# Reading the helix and loop contacts of a minibinder on a PRC-barrel domain

The target is the PRC-barrel domain-containing protein from Acidimicrobium ferrooxidans, and the binder is a 63-residue minibinder.

Target sequence: MIAMAWLVNERGRVLGTLDAAGPVIWHTEDSHGLLISTPIALWSGLGELGDALALALDRNGLVRSTVRLHPWRPRLVVAPWRIVVLPRALWHDAPPSAGDRLEVRR

Starting design: HIPVEFSEDMSIDEVRALAERVARRFYPDDPENARIAIDAVVKFFKNGDYDLVREALEQMAAQ

This is the structural model for those sequences.
């Protein structure tokens, strides 16, 4: 059973739930984001993928960088600590950006 | 910023050494994550996925 997690911003607002995923991403859903099990991930560009944003987090929850992810375009993402992938459905008014501080809560 | 001097002509040992230098700076207190990243770079190189090698090294070096 893969544990569900919550992505929370510095104001305490839940941005969405996260499901665990491996280092190669073939599938995304609009209902939740992904918490990648490794600090490096391949967005395959194949399978059932939609538009998404990868957040490269450090140990303090700081978003060090973001990577826009698109269908049919493979991309590699590397993070100092954790990678979170958010589908467009979870961006709300504005997706997280570099410099934002987030928490992955279990 | 660390200059990334990757070439497709490198040996596996040269690629591993480069990946180790870059990953040690990117993961200074996390040897497990450094190892995972190094192994991934070497695997991409062995597979001939040179654009992925370059992208990984550049993202780690950007810090």
């Amino acid at each position: 059973m893969i544990a569900m997690a919550w992505l929370v911003n510095e104001r305490g607002r839940v941005l969405g739930t996260l499901d665990a995923a491996g280092p190669v991403i073939w599938h995304t859903e609009d209902s939740h984001g992904l918490l990648i099990s490794t600090p490096i991930a391949l967005w395959s560009g194949l399978g059932e993928l939609g538009d998404a944003l990868a957040l490269a987090l450090d140990r303090n929850g700081l978003v060090r960088s973001t990577v826009r992810l698109h269908p049919w375009r493979p991309r590699l993402v590397v993070a100092p600590w954790r990678i979170v992938v958010l589908p467009r459905a979870l961006w709300h008014d504005a997706p997280p950006s570099a410099g934002d501080r987030l928490e992955v809560r279990r | 910023h660390i200059p990334v001097e990757f070439s497709e002509d490198m040996s596996i040992d040269e690629v591993r050494a480069l990946a180790e230098r870059v990953a040690r700076r990117f993961y200074p207190d996390d040897p497990e994550n450094a190892r995972i990243a190094i192994d991934a770079v070497v695997k991409f190189f062995k597979n001939g996925d040179y654009d992925l090698v370059r992208e990984a090294l550049e993202q780690m070096a950007a810090q």

Every structure and every binding effect described here was inferred by computation; none was observed in an experiment.

## Helix 3 and the loop after helix 1

The first design carried Leu52Ala + Glu55Arg, both on the binder's helix 3. Set against the starting design, its predicted binding was inferior, so the start remained the best design so far. Binder Leu52 had packed on target Leu42. Binder Glu55 had formed a salt bridge with target Arg75, and its side chain had also hydrogen-bonded to the backbone of target Leu76. The variant's own placement was too uncertain to read new contacts from. A likely reason for the drop is charge: arginine at 55 would face target Arg75 with the same sign. Alanine also offers less surface to Leu42, and the two effects can't be separated.

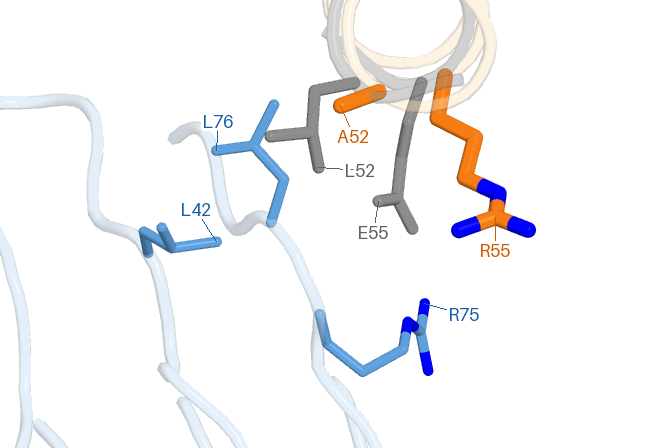
Close-up of Glu55Arg and Leu52Ala, with the variant laid onto the earlier design's pose: old side chains gray, new ones orange, and target residues Leu42, Arg75 and Leu76 blue. In every panel, a dashed line is a polar contact in that particular model; only those that persist from model to model count as bonds in the text.

Next came Tyr27Phe + Asp30Gln, in the loop between the binder's helices 1 and 2. Flag on this pair: a possible affinity loss, by prediction, and the starting design was kept. Binder Tyr27 had packed on target Pro39 and Pro80 while its side chain hydrogen-bonded to the backbone of target Ala79. Binder Asp30 had held a salt bridge with target Arg59. No trustworthy contacts could be assigned to the replacements. Phenylalanine keeps the ring but has no hydroxyl, and glutamine is polar but uncharged, so the loss of those two polar links probably mattered. Which one mattered more is open.

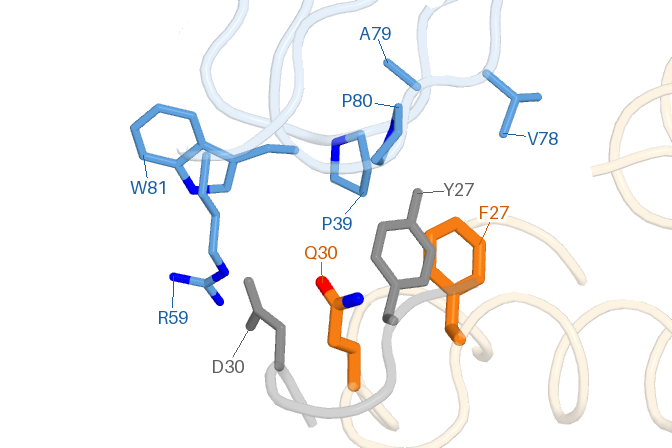
Close-up of Tyr27Phe and Asp30Gln beside target residues Pro39, Arg59, Val78, Ala79, Pro80 and Trp81.

Then Asp30Leu + Gln59Leu put a greasy side chain in the loop and another on helix 3. Following these mutations, the binder was predicted to bind the target more weakly, and the starting design still led. Binder Asp30 had again been paired with target Arg59. Binder Gln59 had packed on target Val78, with side-chain hydrogen bonds to the backbone of target Leu76 and Val78. The model didn't settle on a reliable arrangement for either leucine. Leucine can neither carry the charge nor form the hydrogen bonds, which plausibly explains the result for the pair.

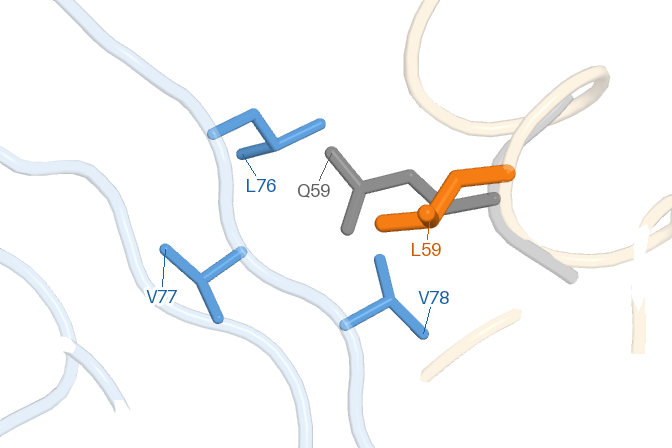
Close-up of Gln59Leu, with the variant laid onto the earlier design's pose, near target residues Leu76, Val77 and Val78.

## Helices 2 and 3 over the target's strands

Ile36Val + Ala56Arg was tried next, one mutation on helix 2 and one on helix 3. Compared with the starting design, this variant's modelled binding was inferior, and it was not carried forward. Binder Ile36 had packed on target Pro39, while binder Ala56 had made only marginal contact with target Leu76 and Val78. The new pose was not dependable enough to show where valine or arginine went. A long, charged arginine beside two nonpolar target residues is a reasonable suspect, though the slightly smaller valine may have contributed.

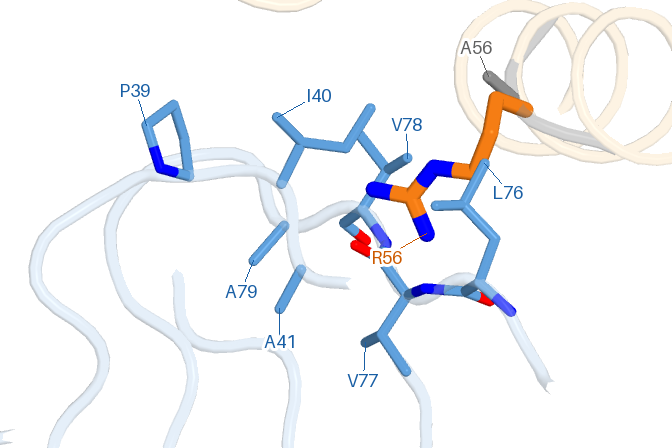
Close-up of Ala56Arg, with the variant laid onto the earlier design's pose, near target residues Pro39, Ile40, Ala41, Leu76, Val77, Val78 and Ala79.

The following design combined Pro28Ala in the loop with Leu52Tyr on helix 3. Flag on this pair: a possible affinity gain, and a large one by prediction, so it became the best design so far. Binder residue 28 had no steady contact with the target before or after. At 52, tyrosine packed on target Leu42 just as leucine had, and binder Glu55 now also packed on target Arg75. Tyrosine's larger aromatic side chain may suit this nonpolar spot, but the contact list changed little, and a contribution from Pro28Ala can't be excluded.

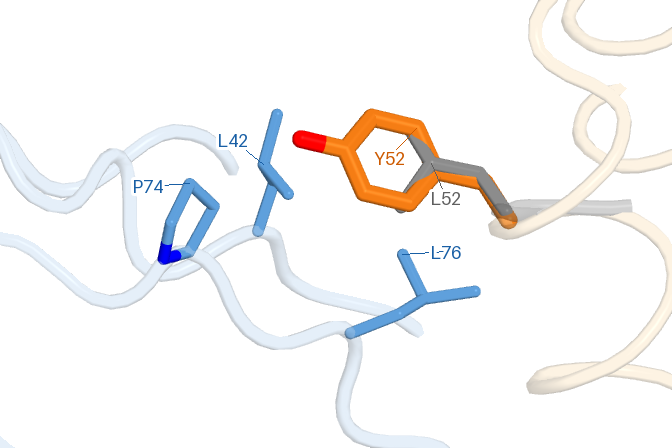
Close-up of Leu52Tyr beside target residues Leu42, Pro74 and Leu76.

On that background, Tyr27His + Ala40Phe changed the loop and helix 2. Following these mutations, the binder was predicted to bind far more weakly, and the best design so far was unchanged. Histidine 27 still packed on target Pro39 and Pro80, but it lost target Ala79, and its side-chain hydrogen bond moved from the backbone of Ala79 to that of Pro80. Phenylalanine 40 kept target Ile40 and added target Pro23. Binder Glu55 stopped packing on target Arg75. These modest shifts don't really explain so large a drop. More contact at position 40 evidently didn't rescue the pair.

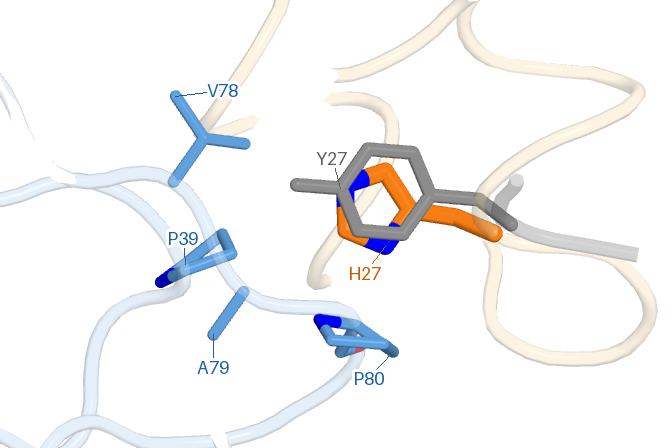
Close-up of Tyr27His beside target residues Pro39, Val78, Ala79 and Pro80.

Asn33Ser + Gln59Met came next, on helices 2 and 3. Against the best design so far, its computed binding was far inferior, and it was dropped. Binder Asn33 had packed on target Pro39, and binder Gln59 had packed on target Val78 while its side chain hydrogen-bonded to the backbone of target Leu76 and Val78. Where serine and methionine would sit could not be read with confidence. Methionine is similar in length to glutamine but lacks its amide, so lost hydrogen bonding is a fair inference; serine's smaller size may also have cost contact with Pro39.

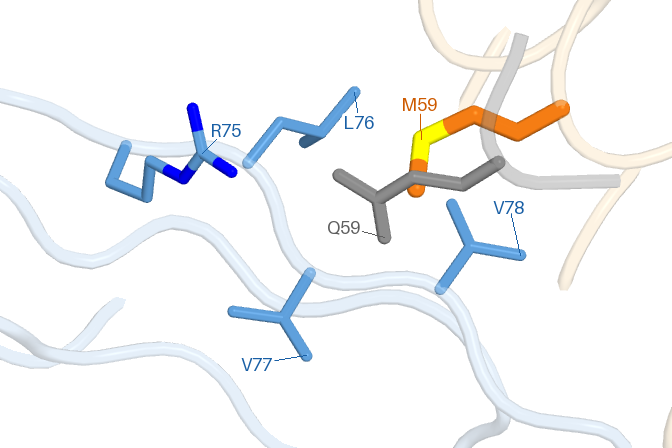
Close-up of Gln59Met beside target residues Arg75, Leu76, Val77 and Val78.

## The Tyr27 to Asp30 loop, with Glu55 on helix 3

Tyr27Trp + Tyr52Leu put a larger aromatic in the loop and returned position 52 to its starting residue. Flag on this pair: a possible affinity loss, predicted to be large, so the parent stayed in front. Binder Tyr27 had packed on target Pro39, Ala79 and Pro80 and hydrogen-bonded through its side chain to the backbone of Ala79. Binder Tyr52 had packed on target Leu42. The variant gave no firm contacts for comparison. Tryptophan is bulkier and has no hydroxyl, and leucine is not aromatic; either difference could be involved.

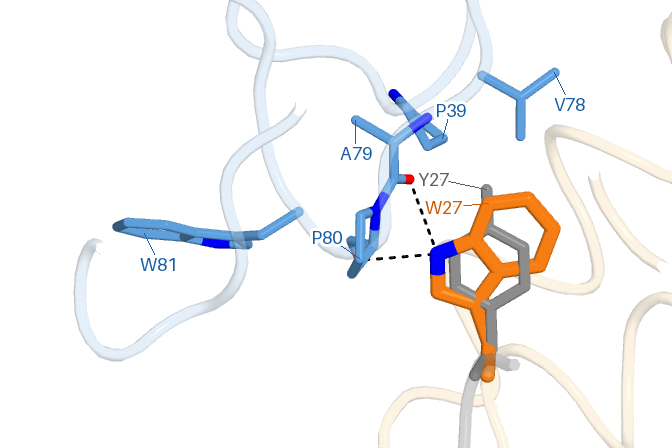
Close-up of Tyr27Trp beside target residues Pro39, Val78, Ala79, Pro80 and Trp81.

Asp30His + Glu55Arg then altered both of the binder's acidic contact residues. Following these mutations, binding was expected to be far weaker, and the best design so far was retained. Binder Asp30 had paired with target Arg59. Binder Glu55 had paired with target Arg75, packed on Arg75 and Leu76, and hydrogen-bonded through its side chain to the backbone of Leu76. The replacements had no clear modelled position. Charge is the simplest reading: two negative side chains facing target arginines were removed, and one became positive.

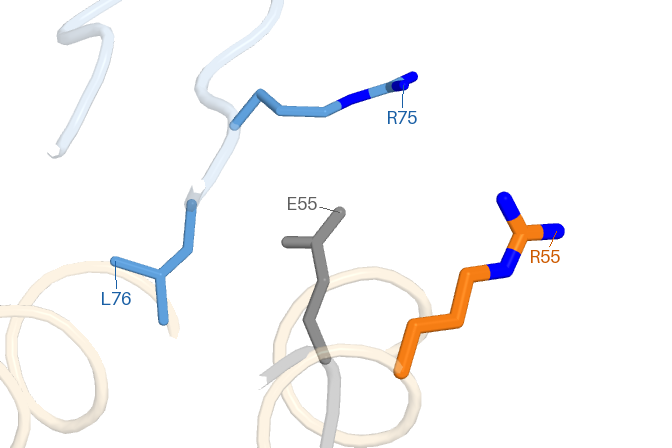
Close-up of Glu55Arg beside target residues Arg75 and Leu76.

With Ala37Tyr + Glu55Ala, helix 2 gained a large aromatic and helix 3 lost its acid. Next to the best design so far, the predicted binding was inferior, and nothing was carried forward. Tyrosine 37 packed on target Val78, where alanine had only grazed target Pro39. Alanine 55 kept its packing on target Leu76 but lost everything it had shared with target Arg75. Elsewhere, binder Met60 reached target Ala79 and the backbone of binder Gln63 hydrogen-bonded to target Arg64, yet binder Phe26 lost target Val78, Ala79 and Pro80. The missing salt bridge and Phe26 packing probably outweighed the gains.

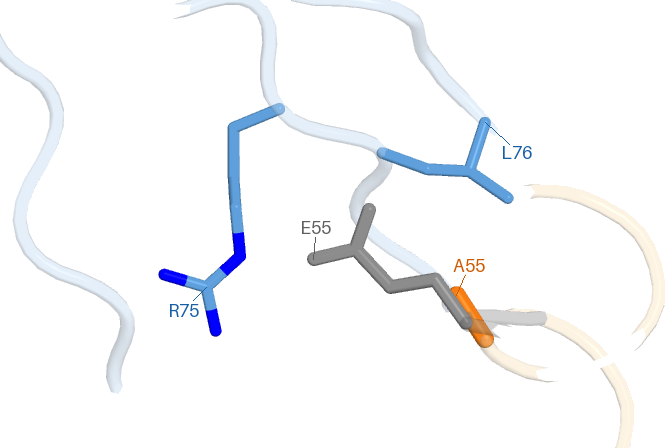
Close-up of Glu55Ala beside target residues Arg75 and Leu76.

Ile36Val + Glu55Arg paired two replacements already seen with other partners. Flag on this design: a possible affinity loss, again predicted to be large, and the parent was kept. Binder Ile36 had packed on target Pro39, and binder Glu55 still had its salt bridge with target Arg75 plus its contacts to target Leu76. No new contact could be called with confidence. Like charges at 55 and target Arg75 are the likelier problem, since valine is a much milder change, but this pair alone doesn't prove it.

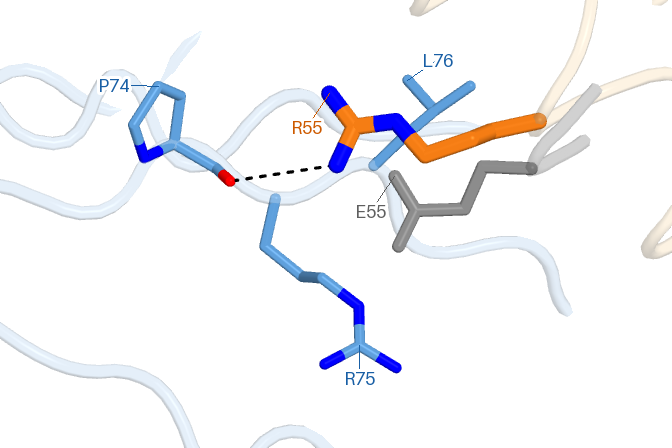
Close-up of Glu55Arg beside target residues Pro74, Arg75 and Leu76.

## The middle and start of helix 2

Phe44Ile + Phe45His changed two neighbors on helix 2. Following these mutations, the binder was predicted to bind the target more strongly, and it became the best design so far. Residue 44 moved from packing on target Leu76 to packing on target Leu42; residue 45 had no steady target contact either way. Binder Asn33 gained side-chain hydrogen bonds to target Arg82 and the backbone of target Pro80, and binder Ile36 gained target Thr38. Against that, binder Phe26 lost target Ala79 and Pro80, and binder Tyr27 lost packing on Ala79. The new polar links at Asn33 may account for the gain, but the two mutations can't be ranked.

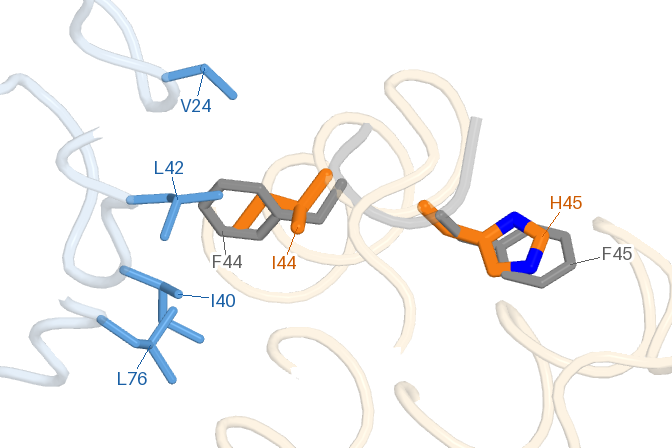
Close-up of Phe44Ile and Phe45His, with the old binder laid onto the new pose, near target residues Val24, Ile40, Leu42 and Leu76.

Asp30Glu + Asn33Met followed. Measured against the new parent, its modelled binding was far inferior, and the parent stood. Binder Asp30 had its salt bridge with target Arg59. Binder Asn33 was now packing on target Pro39 and Trp81 while hydrogen-bonding to Arg82 and the backbone of Pro80. The variant's contacts were too uncertain to list. Glutamate keeps the negative charge on a longer chain, whereas methionine has no amide to replace asparagine's, so the change at 33 looks the more disruptive, as an inference only.

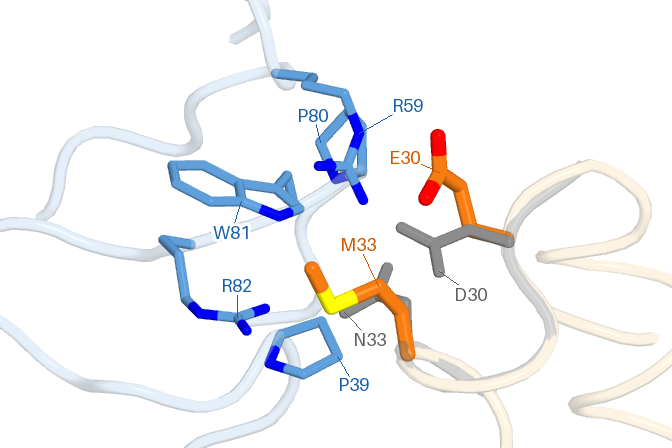
Close-up of Asn33Met and Asp30Glu, with the variant laid onto the earlier design's pose, near target residues Pro39, Arg59, Pro80, Trp81 and Arg82.

Val41Ala + Tyr52Leu trimmed helix 2 and again put leucine at 52. Flag on this pair: a possible large loss of affinity, by prediction, so it was set aside. Binder Val41 had only brushed target Ile40, but binder Tyr52 now packed on target Leu42, Pro74 and Leu76. Neither replacement had a well-defined place in the model. Giving up tyrosine's larger aromatic surface is the more probable cost, given how little Val41 touched.

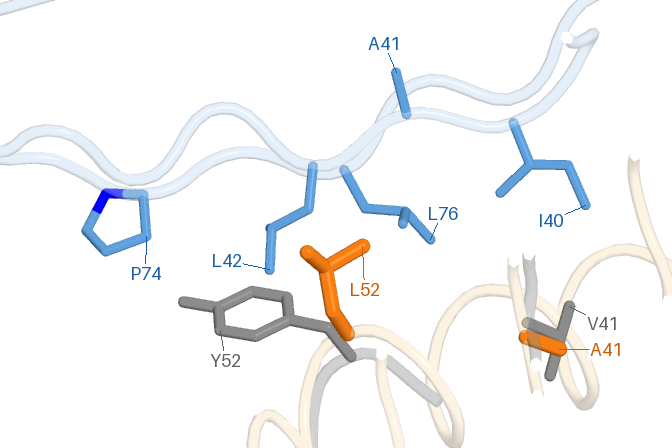
Close-up of Tyr52Leu and Val41Ala, with the variant laid onto the earlier design's pose, near target residues Ile40, Ala41, Leu42, Pro74 and Leu76.

Phe6Tyr + Ile36Leu joined a mutation in an N-terminal loop to one on helix 2. Following these mutations, the binder was predicted to bind more strongly, and it took over as the best design so far. Binder residue 6 had no steady target contact before or after. Leucine 36 kept target Thr38 but gave up target Pro39, while binder Ala40 now packed on target Ile40. That is roughly an even trade, so the contacts don't explain the improvement, and neither mutation can claim it.

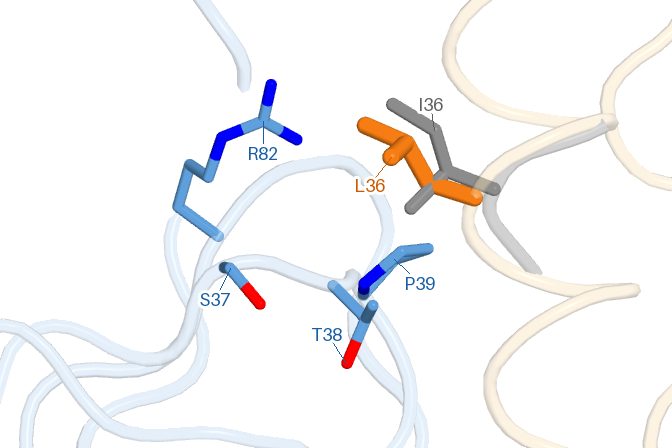
Close-up of Ile36Leu beside target residues Ser37, Thr38, Pro39 and Arg82.

## Ala40 and Gln59, then Phe26 and Leu36

Ala40Asn + Gln59Tyr was built on that design. By comparison, its predicted binding was far inferior, and the parent was kept. Asparagine 40 still packed on target Pro23 and Thr38, and its side chain hydrogen-bonded to Thr38 and to the backbone of Ile40, but it no longer packed on Ile40. Tyrosine 59 packed on target Val78, which glutamine had barely reached in this parent. Meanwhile binder Phe26 lost Val78, binder Ala37 lost Pro39 and binder Lys43 lost Pro23. Losing packing at three other positions may have outweighed the local gains.

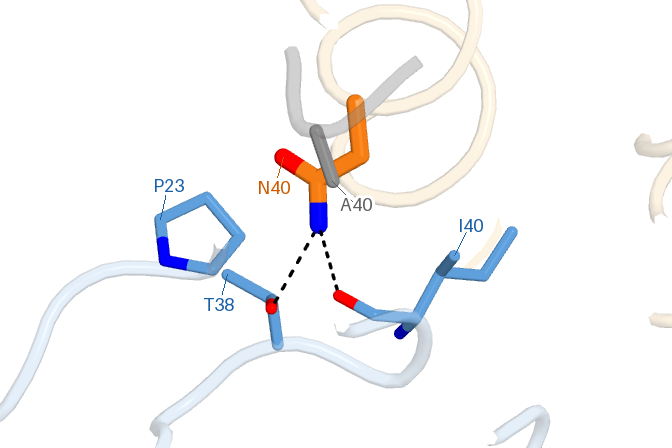
Close-up of Ala40Asn beside target residues Pro23, Thr38 and Ile40.

Phe26Ile + Leu36Met changed helix 1 and helix 2. Flag on this pair: a possible affinity loss, by prediction, and it was not adopted. Binder Phe26 had packed on target Val78; isoleucine made no steady contact. Methionine 36 packed on target Thr38 just as leucine had. The smaller, non-aromatic side chain at 26 therefore looks like the more likely cause, although the change at 36 was never tested alone.

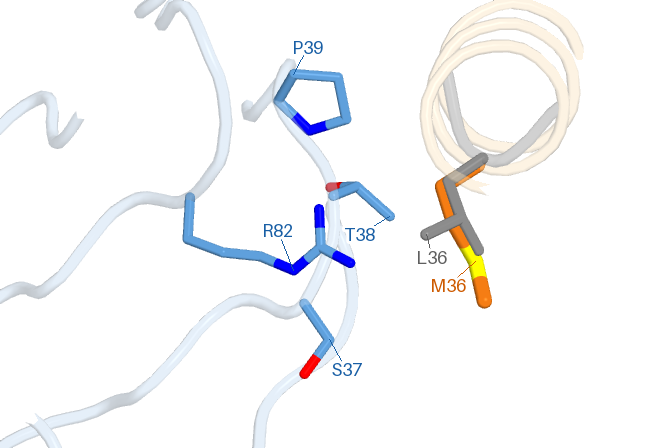
Close-up of Leu36Met beside target residues Ser37, Thr38, Pro39 and Arg82.

The best design overall was therefore the one that added Phe6Tyr + Ile36Leu to Pro28Ala + Leu52Tyr and Phe44Ile + Phe45His. It was predicted to bind far better than the starting design.

Final design: HIPVEYSEDMSIDEVRALAERVARRFYADDPENARLAIDAVVKIHKNGDYDYVREALEQMAAQ

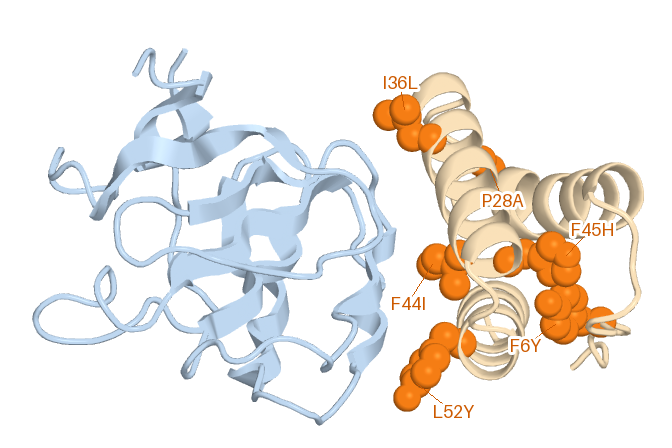
The whole final complex, with the target pale blue, the binder pale orange, and the side chains that differ from the start shown as orange spheres.

## What this target wants from a binder

The predictions favored acids opposite the target's arginines: Asp30 near Arg59 and Glu55 near Arg75. Every replacement at either position ranked lower, including Glu at 30, but always alongside another mutation. Arginine at 55 is the clearest thing to avoid.

In the loop, the predictions favored Tyr27, which offers both a ring for Pro39 and Pro80 and a hydroxyl; Phe, His and Trp all came in designs that ranked lower. Asn33 was favored for its polar side chain near Pro80 and Arg82, with Ser and Met both in losing pairs.

On helix 3, an aromatic Tyr52 against Leu42, Pro74 and Leu76 was favored, and both returns to leucine fared much worse, each with a partner mutation. Gln59 was best left alone, though its contacts had thinned in the later designs, so the reason is less certain there.

Helix 2 called for modest nonpolar side chains: Ile44 by Leu42, Leu36 by Thr38, and small Ala40 among Pro23, Thr38 and Ile40. Phe and Asn at 40 both made local contacts in designs that ranked far lower. On helix 1, Phe26 was favored for its packing on Val78. The broader caution is that a new contact at one position was a poor guide when contacts elsewhere fell away.